Scientist: The target is a cupin domain protein of the QdtA sugar 3,4-ketoisomerase type, from candidate phyla bacteria. The site is an exposed strand with its neighboring loops and a short helical turn.

Target sequence: MEWHAHRFHEDARRRGFYDIIPGLPGEMNFSHMPTGVICGLHMHKQHTDYFSVAKGSILMRLIYEDGHPEEKFVVSEYTRQTIIIPPGVWHGYKALEPTVLIFYINQKFDITDELRRSTQPEDWTMEIK

Starting minibinder, 66 residues: SEGYTEEELSALRQQAAAQGQPGVTPEDMIKGNDAHIAKFPPDSEIAKLLRDLRESNVRLLKAEQQ

Modelled complex:
Amino acid sequence: MEWHAHRFHEDARRRGFYDIIPGLPGEMNFSHMPTGVICGLHMHKQHTDYFSVAKGSILMRLIYEDGHPEEKFVVSEYTRQTIIIPPGVWHGYKALEPTVLIFYINQKFDITDELRRSTQPEDWTMEIK
Amino acid sequence: SEGYTEEELSALRQQAAAQGQPGVTPEDMIKGNDAHIAKFPPDSEIAKLLRDLRESNVRLLKAEQQ
Repeated sequence: MEWHAHRFHEDARRRGFYDIIPGLPGEMNFSHMPTGVICGLHMHKQHTDYFSVAKGSILMRLIYEDGHPEEKFVVSEYTRQTIIIPPGVWHGYKALEPTVLIFYINQKFDITDELRRSTQPEDWTMEIK
Repeated sequence: SEGYTEEELSALRQQAAAQGQPGVTPEDMIKGNDAHIAKFPPDSEIAKLLRDLRESNVRLLKAEQQ
């Protein structure tokens, strides 16, 4: 038997557990997100992202640079599907309830291949009072 | 103000269960959006979210129609 340590990150938005299975060509990850937490928008040019909701619900946003309309949709544990996001697509998500998100990237994480874009609160349709 | 009630989450989970299923069209999703919107006050947080989801489905429908 041997142990493999997760790459762990915690901040106000989430508790993230990265590269949890050694020997894969990519990285299998999961995170815990409190209600209302927003991650993204992010874009990667070199890998595909795979997202699945193990518990809870998210509002997913996809923004395309090729003229395809922006997509917004809810994904939950009841969706029972994996979201497959190709390279070059902006993506972000907001937890609509306490959420466990599973995600796989098909290459090892490369910080230099992560583009970031800020959003305004109204972009996520929640009123702030 | 960031949390939803169980009734509101039930509506969102029903939308999520239909999302991407074989044979479910943007038009079907729009009809579902309208049915759920009607259950809540028009200026509520949930109604605003459901209308935003509806608008996304409308854009997809228009894109399919060319």

Colleague: Every structure and binding effect here is a computer prediction, not a measurement.

Scientist: What happens with His36 to Ala, Leu49 to Phe and Asp52 to Glu in the binder?

Colleague: That scores below the start. In helix 3, Leu49 originally rests on target Leu59, and Asp52 forms a salt bridge with target Lys72; His36 in helix 2 has no stable contact. The variant cannot be placed reliably, so the cause is unclear.

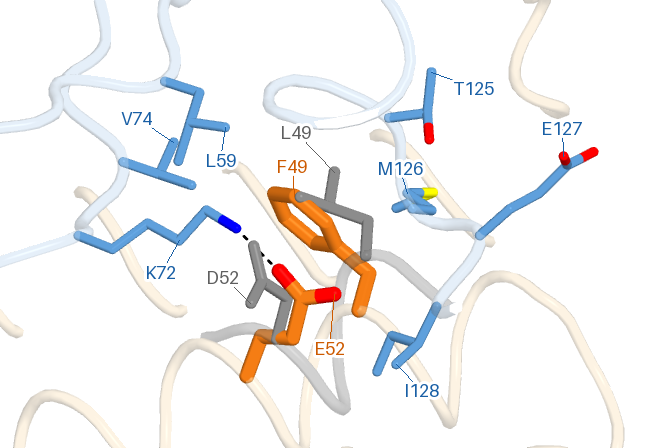
Leu49 to Phe and Asp52 to Glu near target Leu59 and Lys72, with old side chains gray, new ones orange and target residues blue. Each close-up shows one of several predicted models, with close polar atoms joined by dashes; the text counts only contacts that most of the models share.

Scientist: And Ala63 to Phe, late in helix 3?

Colleague: It is predicted to boost binding and becomes the current lead. Alanine touches target Pro69, while phenylalanine also reaches His68, probably because its broad ring packs well against both target rings.

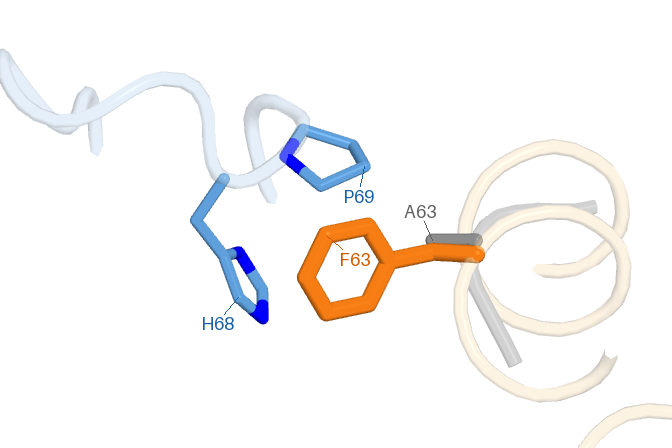
Ala63 to Phe beside target His68 and Pro69.

Scientist: What about Ala16 to Trp in helix 1?

Colleague: It scores far below the current lead, with no dependable placement. Ala16 sits against target Val74 and Val75 and makes a backbone hydrogen bond to Thr79. Such a close approach likely leaves no room for tryptophan.

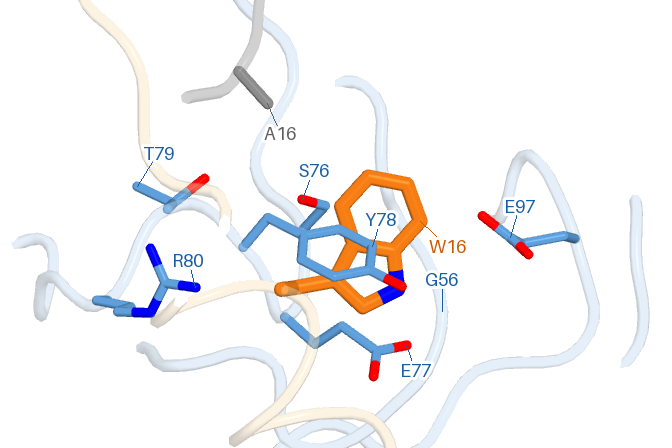
Ala16 to Trp, overlaid on the earlier pose, near target Ser76, Tyr78 and Thr79.

Scientist: Ala16 to Ile with Ser56 to Trp?

Colleague: The pair is computed to be very unfavorable, and its docking is uncertain. Isoleucine may crowd alanine's snug spot, while tryptophan removes the helix 3 hydroxyl that bonds to the target's Lys72 backbone. Either could be responsible.

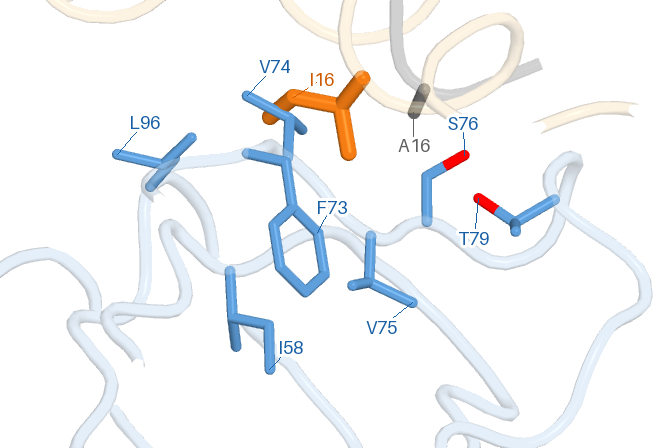
Ala16 to Ile, overlaid on the earlier pose, near target Val74, Val75 and Thr79.

Scientist: How do Gln15 to Ile in helix 1 and Lys48 to Ile in helix 3 fare?

Colleague: Together they are predicted to be helpful, and both are kept. Position 15 loses its hydrogen bond to the target's Val74 backbone, and binder Leu12 leaves Val74 too. Lys48 grazed target Thr125, Met126 and Glu127; Ile48 grazes only Thr125. Binder Arg59 gains a bond to the target's Glu70 backbone, but the contacts don't clearly explain the gain.

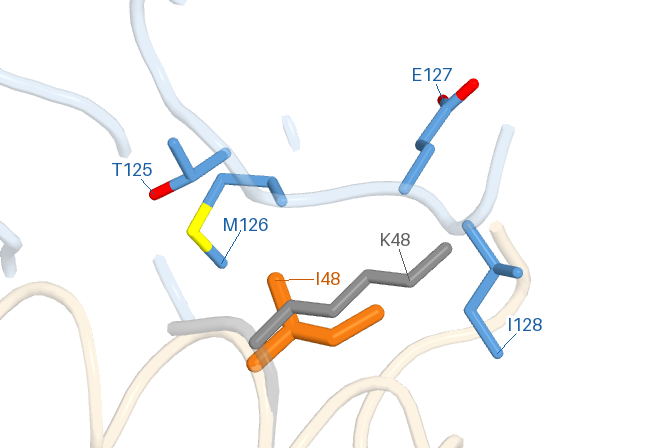
Lys48 to Ile near target Thr125 through Ile128.

Scientist: And Arg59 to Pro?

Colleague: That is predicted to diminish binding. Pro59 and binder Leu60 now contact target Pro69, but the bond to Glu70 disappears. Proline also lacks a backbone amide hydrogen and may distort helix 3.

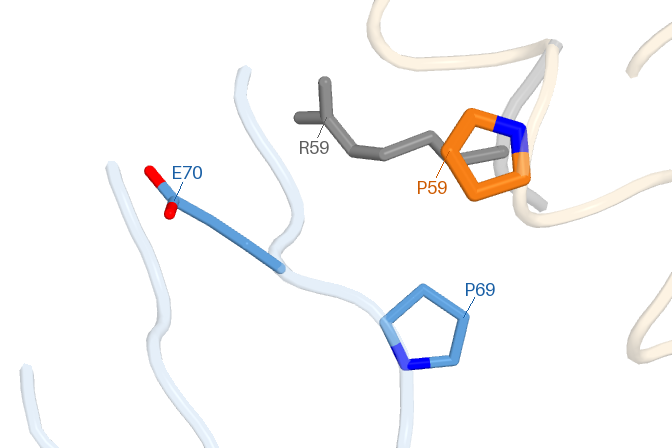
Arg59 to Pro beside target Pro69 and Glu70.

Scientist: What does Gln19 to Asn do, in the loop after helix 1?

Colleague: It is predicted to be very harmful, leaving no reliable bound arrangement. Gln19 lies against target Phe73 and makes a backbone hydrogen bond to Gln81. Asparagine keeps the amide but is a carbon shorter, so reach may matter.

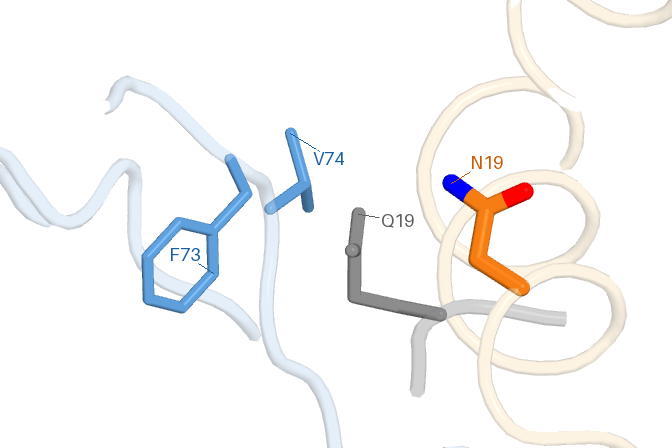
Gln19 to Asn, overlaid on the earlier pose, near target Phe73 and Val74.

Scientist: Next, Asn33 to Tyr, Ser56 to Asn and Arg59 to Lys?

Colleague: This step scores above the current lead and replaces it. Asn56 keeps serine's bond to the target's Lys72 backbone, adds another to the Glu70 backbone, and packs against Glu71 and Lys72. An amide suits exposed backbone because it both donates and accepts hydrogen bonds, though its effect isn't isolated here. Position 33 stays off the interface, and Lys59 gives up arginine's bond, only brushing target Pro69. Binder Leu60 gains packing on Pro69, while Leu49 and Leu53 lose some of theirs.

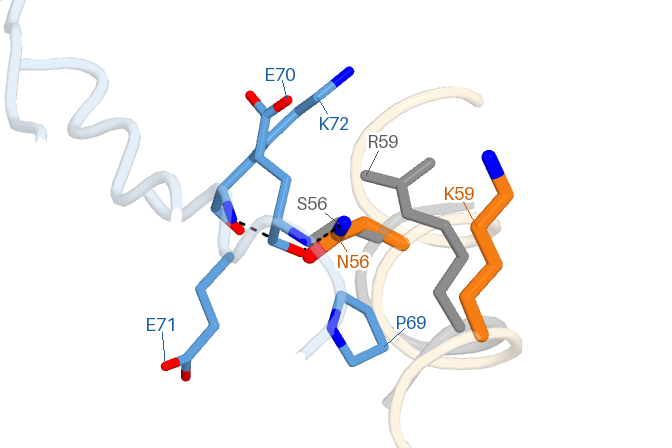
Ser56 to Asn and Arg59 to Lys along target Pro69 through Lys72.

Scientist: Glu2 to Lys?

Colleague: It is predicted to be harmless but no help, so the current lead stays. Neither side chain at this loop position steadily touches the target.

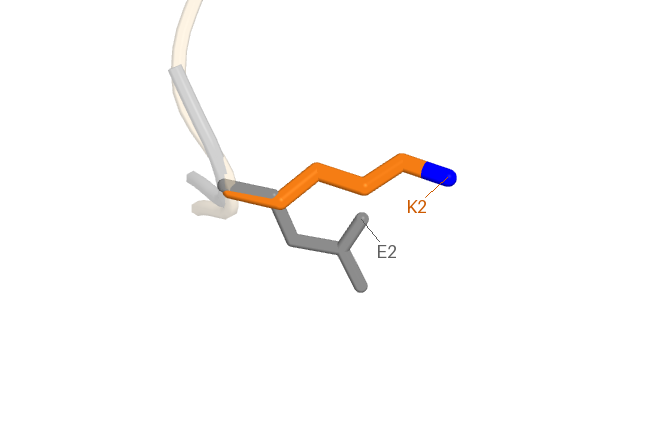
Glu2 to Lys, with no target residue close enough to draw.

Scientist: What about Asp52 to Leu with Phe63 to Ala?

Colleague: They are predicted to diminish binding sharply, and no trustworthy pose emerges. Leucine cannot form the salt bridge with target Lys72, and alanine undoes the earlier gain at His68. Both plausibly contribute.

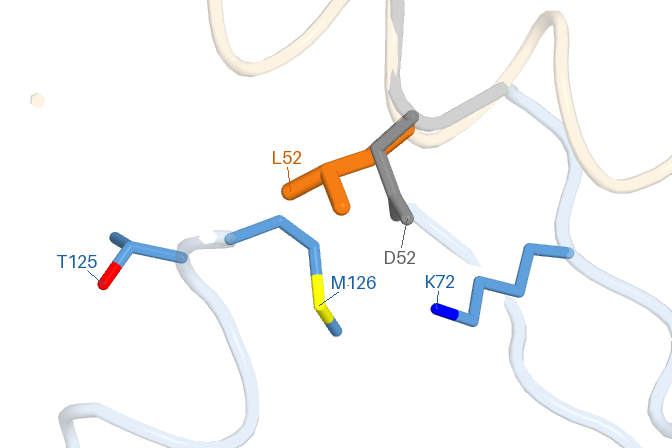
Asp52 to Leu, overlaid on the earlier pose, near target Lys72 and Met126.

Scientist: Val24 to Ile, Asn56 to Glu and Phe63 to Lys?

Colleague: The combination is computed to be strongly unfavorable. Glu56 still touches target Lys72 but loses the backbone bonds, perhaps because a carboxylate cannot donate hydrogen bonds. Lys63 merely skims target His68, and binder Leu60 loses Pro69 and Glu71. Loop position 24 has no lasting contact either way.

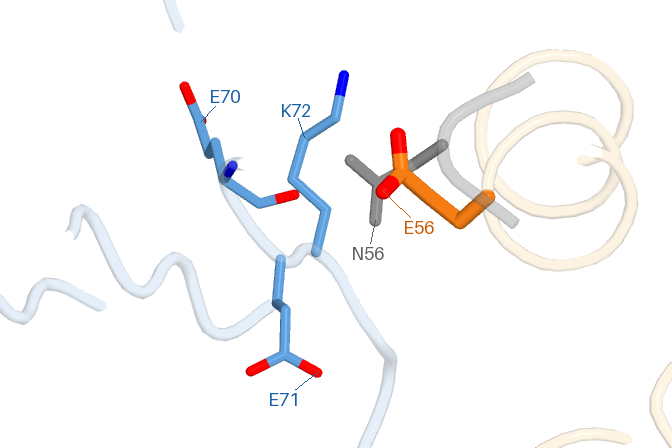
Asn56 to Glu beside target Glu70, Glu71 and Lys72.

Scientist: How about Tyr4 to Lys, Gln21 to Leu and Leu60 to Gln?

Colleague: That step scores far below the current lead. In the binder's loops, Lys4 loses most of tyrosine's contact with target Leu96, and Leu21 trades a bond to the Thr79 backbone for packing on Gln81. Gln60 keeps target Pro69 but exchanges Glu71 packing for a bond to the Glu70 backbone. Binder Ala16 and Ala17 also lose contacts, suggesting that helix 1 shifts.

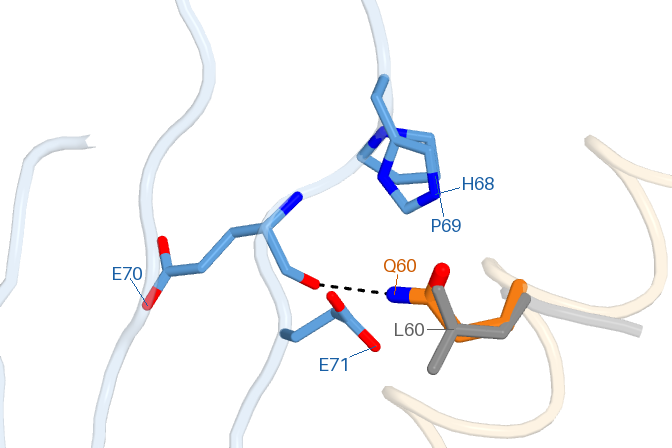
Leu60 to Gln near target His68 through Glu71.

Scientist: And Arg13 to Thr with Leu60 to Gln?

Colleague: This is predicted to be harmful. Thr13 in helix 1 still touches target Tyr78 but loses arginine's salt bridge to Glu97. Gln60 bonds to the target's Glu70 backbone instead of packing on Pro69 and Glu71, which apparently doesn't repay the losses.

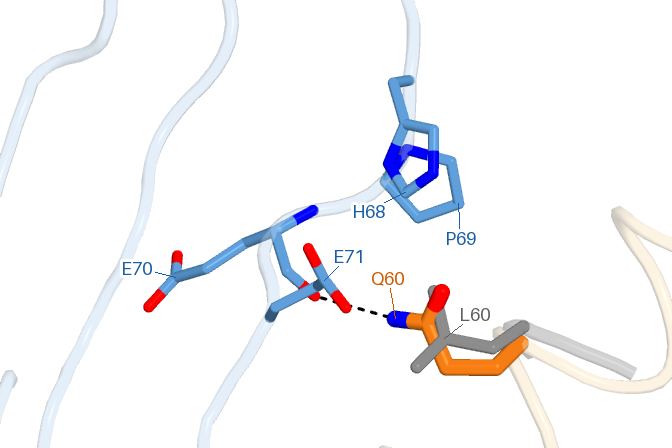
Leu60 to Gln beside target Pro69, Glu70 and Glu71.

Scientist: Gly20 to Leu with Asp52 to Gln?

Colleague: They are computed to be highly unfavorable. Neutral Gln52 touches target Thr125 instead of Lys72 and Met126, losing the salt bridge. Where Gly20 grazed target Gln81, Leu20 makes a backbone bond to it and packs against Thr79. However, binder Gln19 and Gln21 lose their hydrogen bonds, so the loop may need glycine's flexibility.

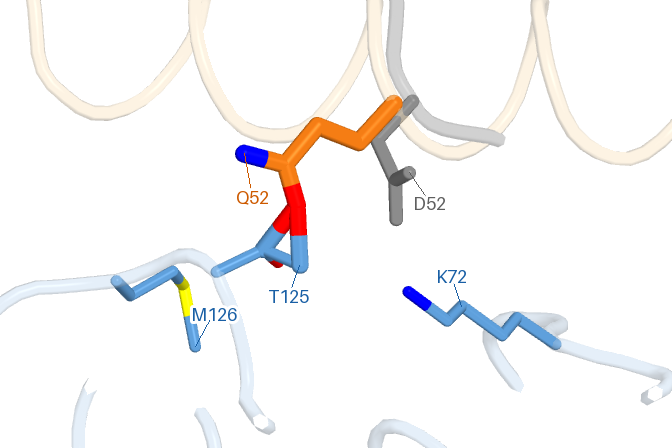
Asp52 to Gln near target Lys72, Thr125 and Met126.

Scientist: What of Gln19 to Leu and Ile48 to Tyr?

Colleague: The pair scores far below the current lead and cannot be docked with confidence. Leucine removes the amide beside target Phe73. In the current lead, Ile48 nestles against target Met126 and Ile128, where tyrosine may be too bulky.

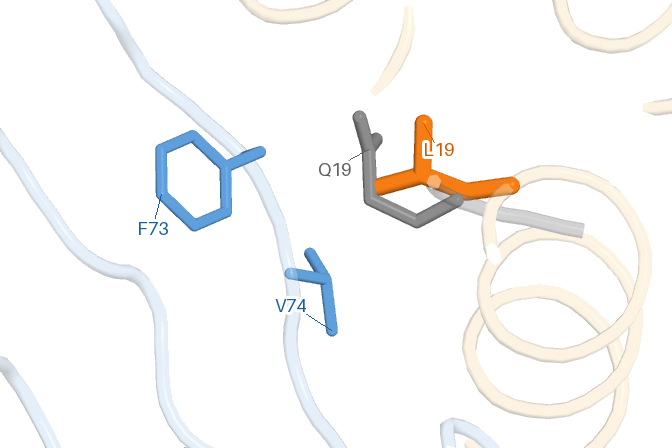
Gln19 to Leu, overlaid on the earlier pose, near target Phe73 and Val74.

Scientist: Leu53 to His with Lys59 to Gly?

Colleague: These substitutions are predicted to diminish binding greatly, leaving the pose uncertain. Leu53 lies against target Lys72, where polar histidine may fit poorly. Lys59 hardly contacts target Pro69, but glycine could destabilize helix 3.

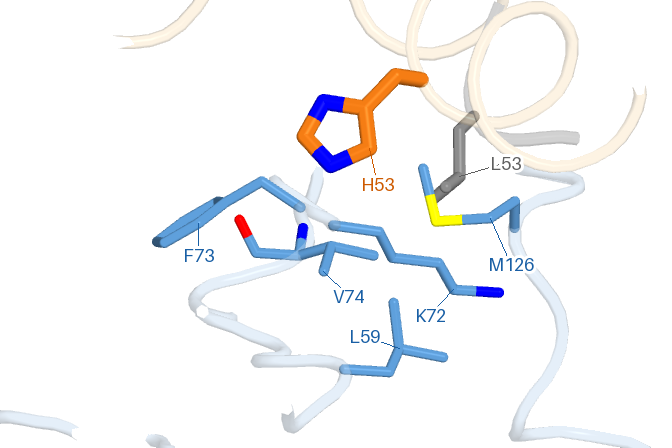
Leu53 to His near target Lys72, Phe73 and Val74.

Scientist: And Arg51 to Val, Asn56 to Tyr and Leu60 to Val?

Colleague: They are computed to be unfavorable. Tyr56 packs along target Glu70 through Lys72 without asparagine's hydrogen bonds, and the shorter Val60 only skims His68, Pro69 and Glu71. Position 51 has no steady contact before or after.

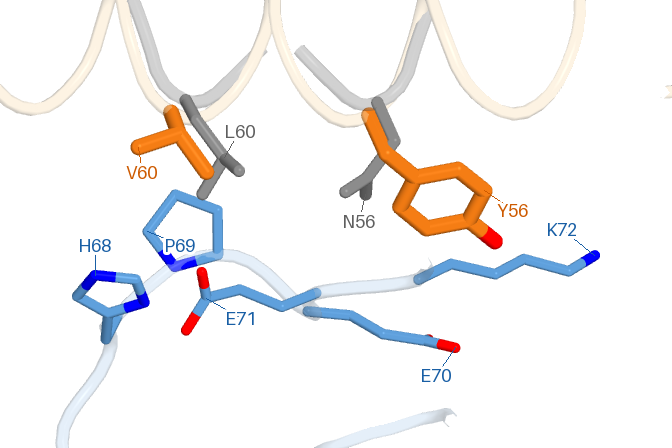
Asn56 to Tyr and Leu60 to Val along target His68 through Lys72.

Scientist: Which design is best overall?

Colleague: The one carrying Gln15 to Ile, Asn33 to Tyr, Lys48 to Ile, Ser56 to Asn, Arg59 to Lys and Ala63 to Phe. It scores far above the start, with a confidently predicted interface.

Its sequence: SEGYTEEELSALRQIAAAQGQPGVTPEDMIKGYDAHIAKFPPDSEIAILLRDLRENNVKLLKFEQQ

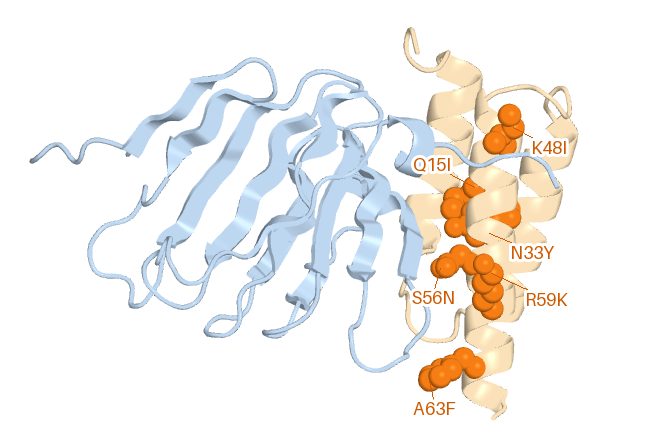
The final complex, with the target pale blue, the binder pale orange and side chains changed from the start as orange spheres.

Scientist: So what does this target want from a binder?

Colleague: On helix 3, the predictions favor aromatic Phe63 against target His68 and Pro69, the Asn56 amide facing the Glu70 and Lys72 backbone, and acidic Asp52 paired with Lys72. Aliphatic side chains at binder positions 48, 53 and 60 supply the surrounding packing.

On helix 1 and its loops, they favor small Ala16 against target Val74 and Val75, long polar Gln19 and Gln21 near Phe73 and Thr79, basic Arg13 opposite Glu97, and aromatic Tyr4 on Leu96.

Among these, single substitutions support only positions 16, 19 and 63; the rest is inferred from contacts and combined changes. The predictions argue against bulk at 16, a shorter side chain at 19, proline or glycine at 59, and giving up the salt bridges or the hydrogen bonds from position 56.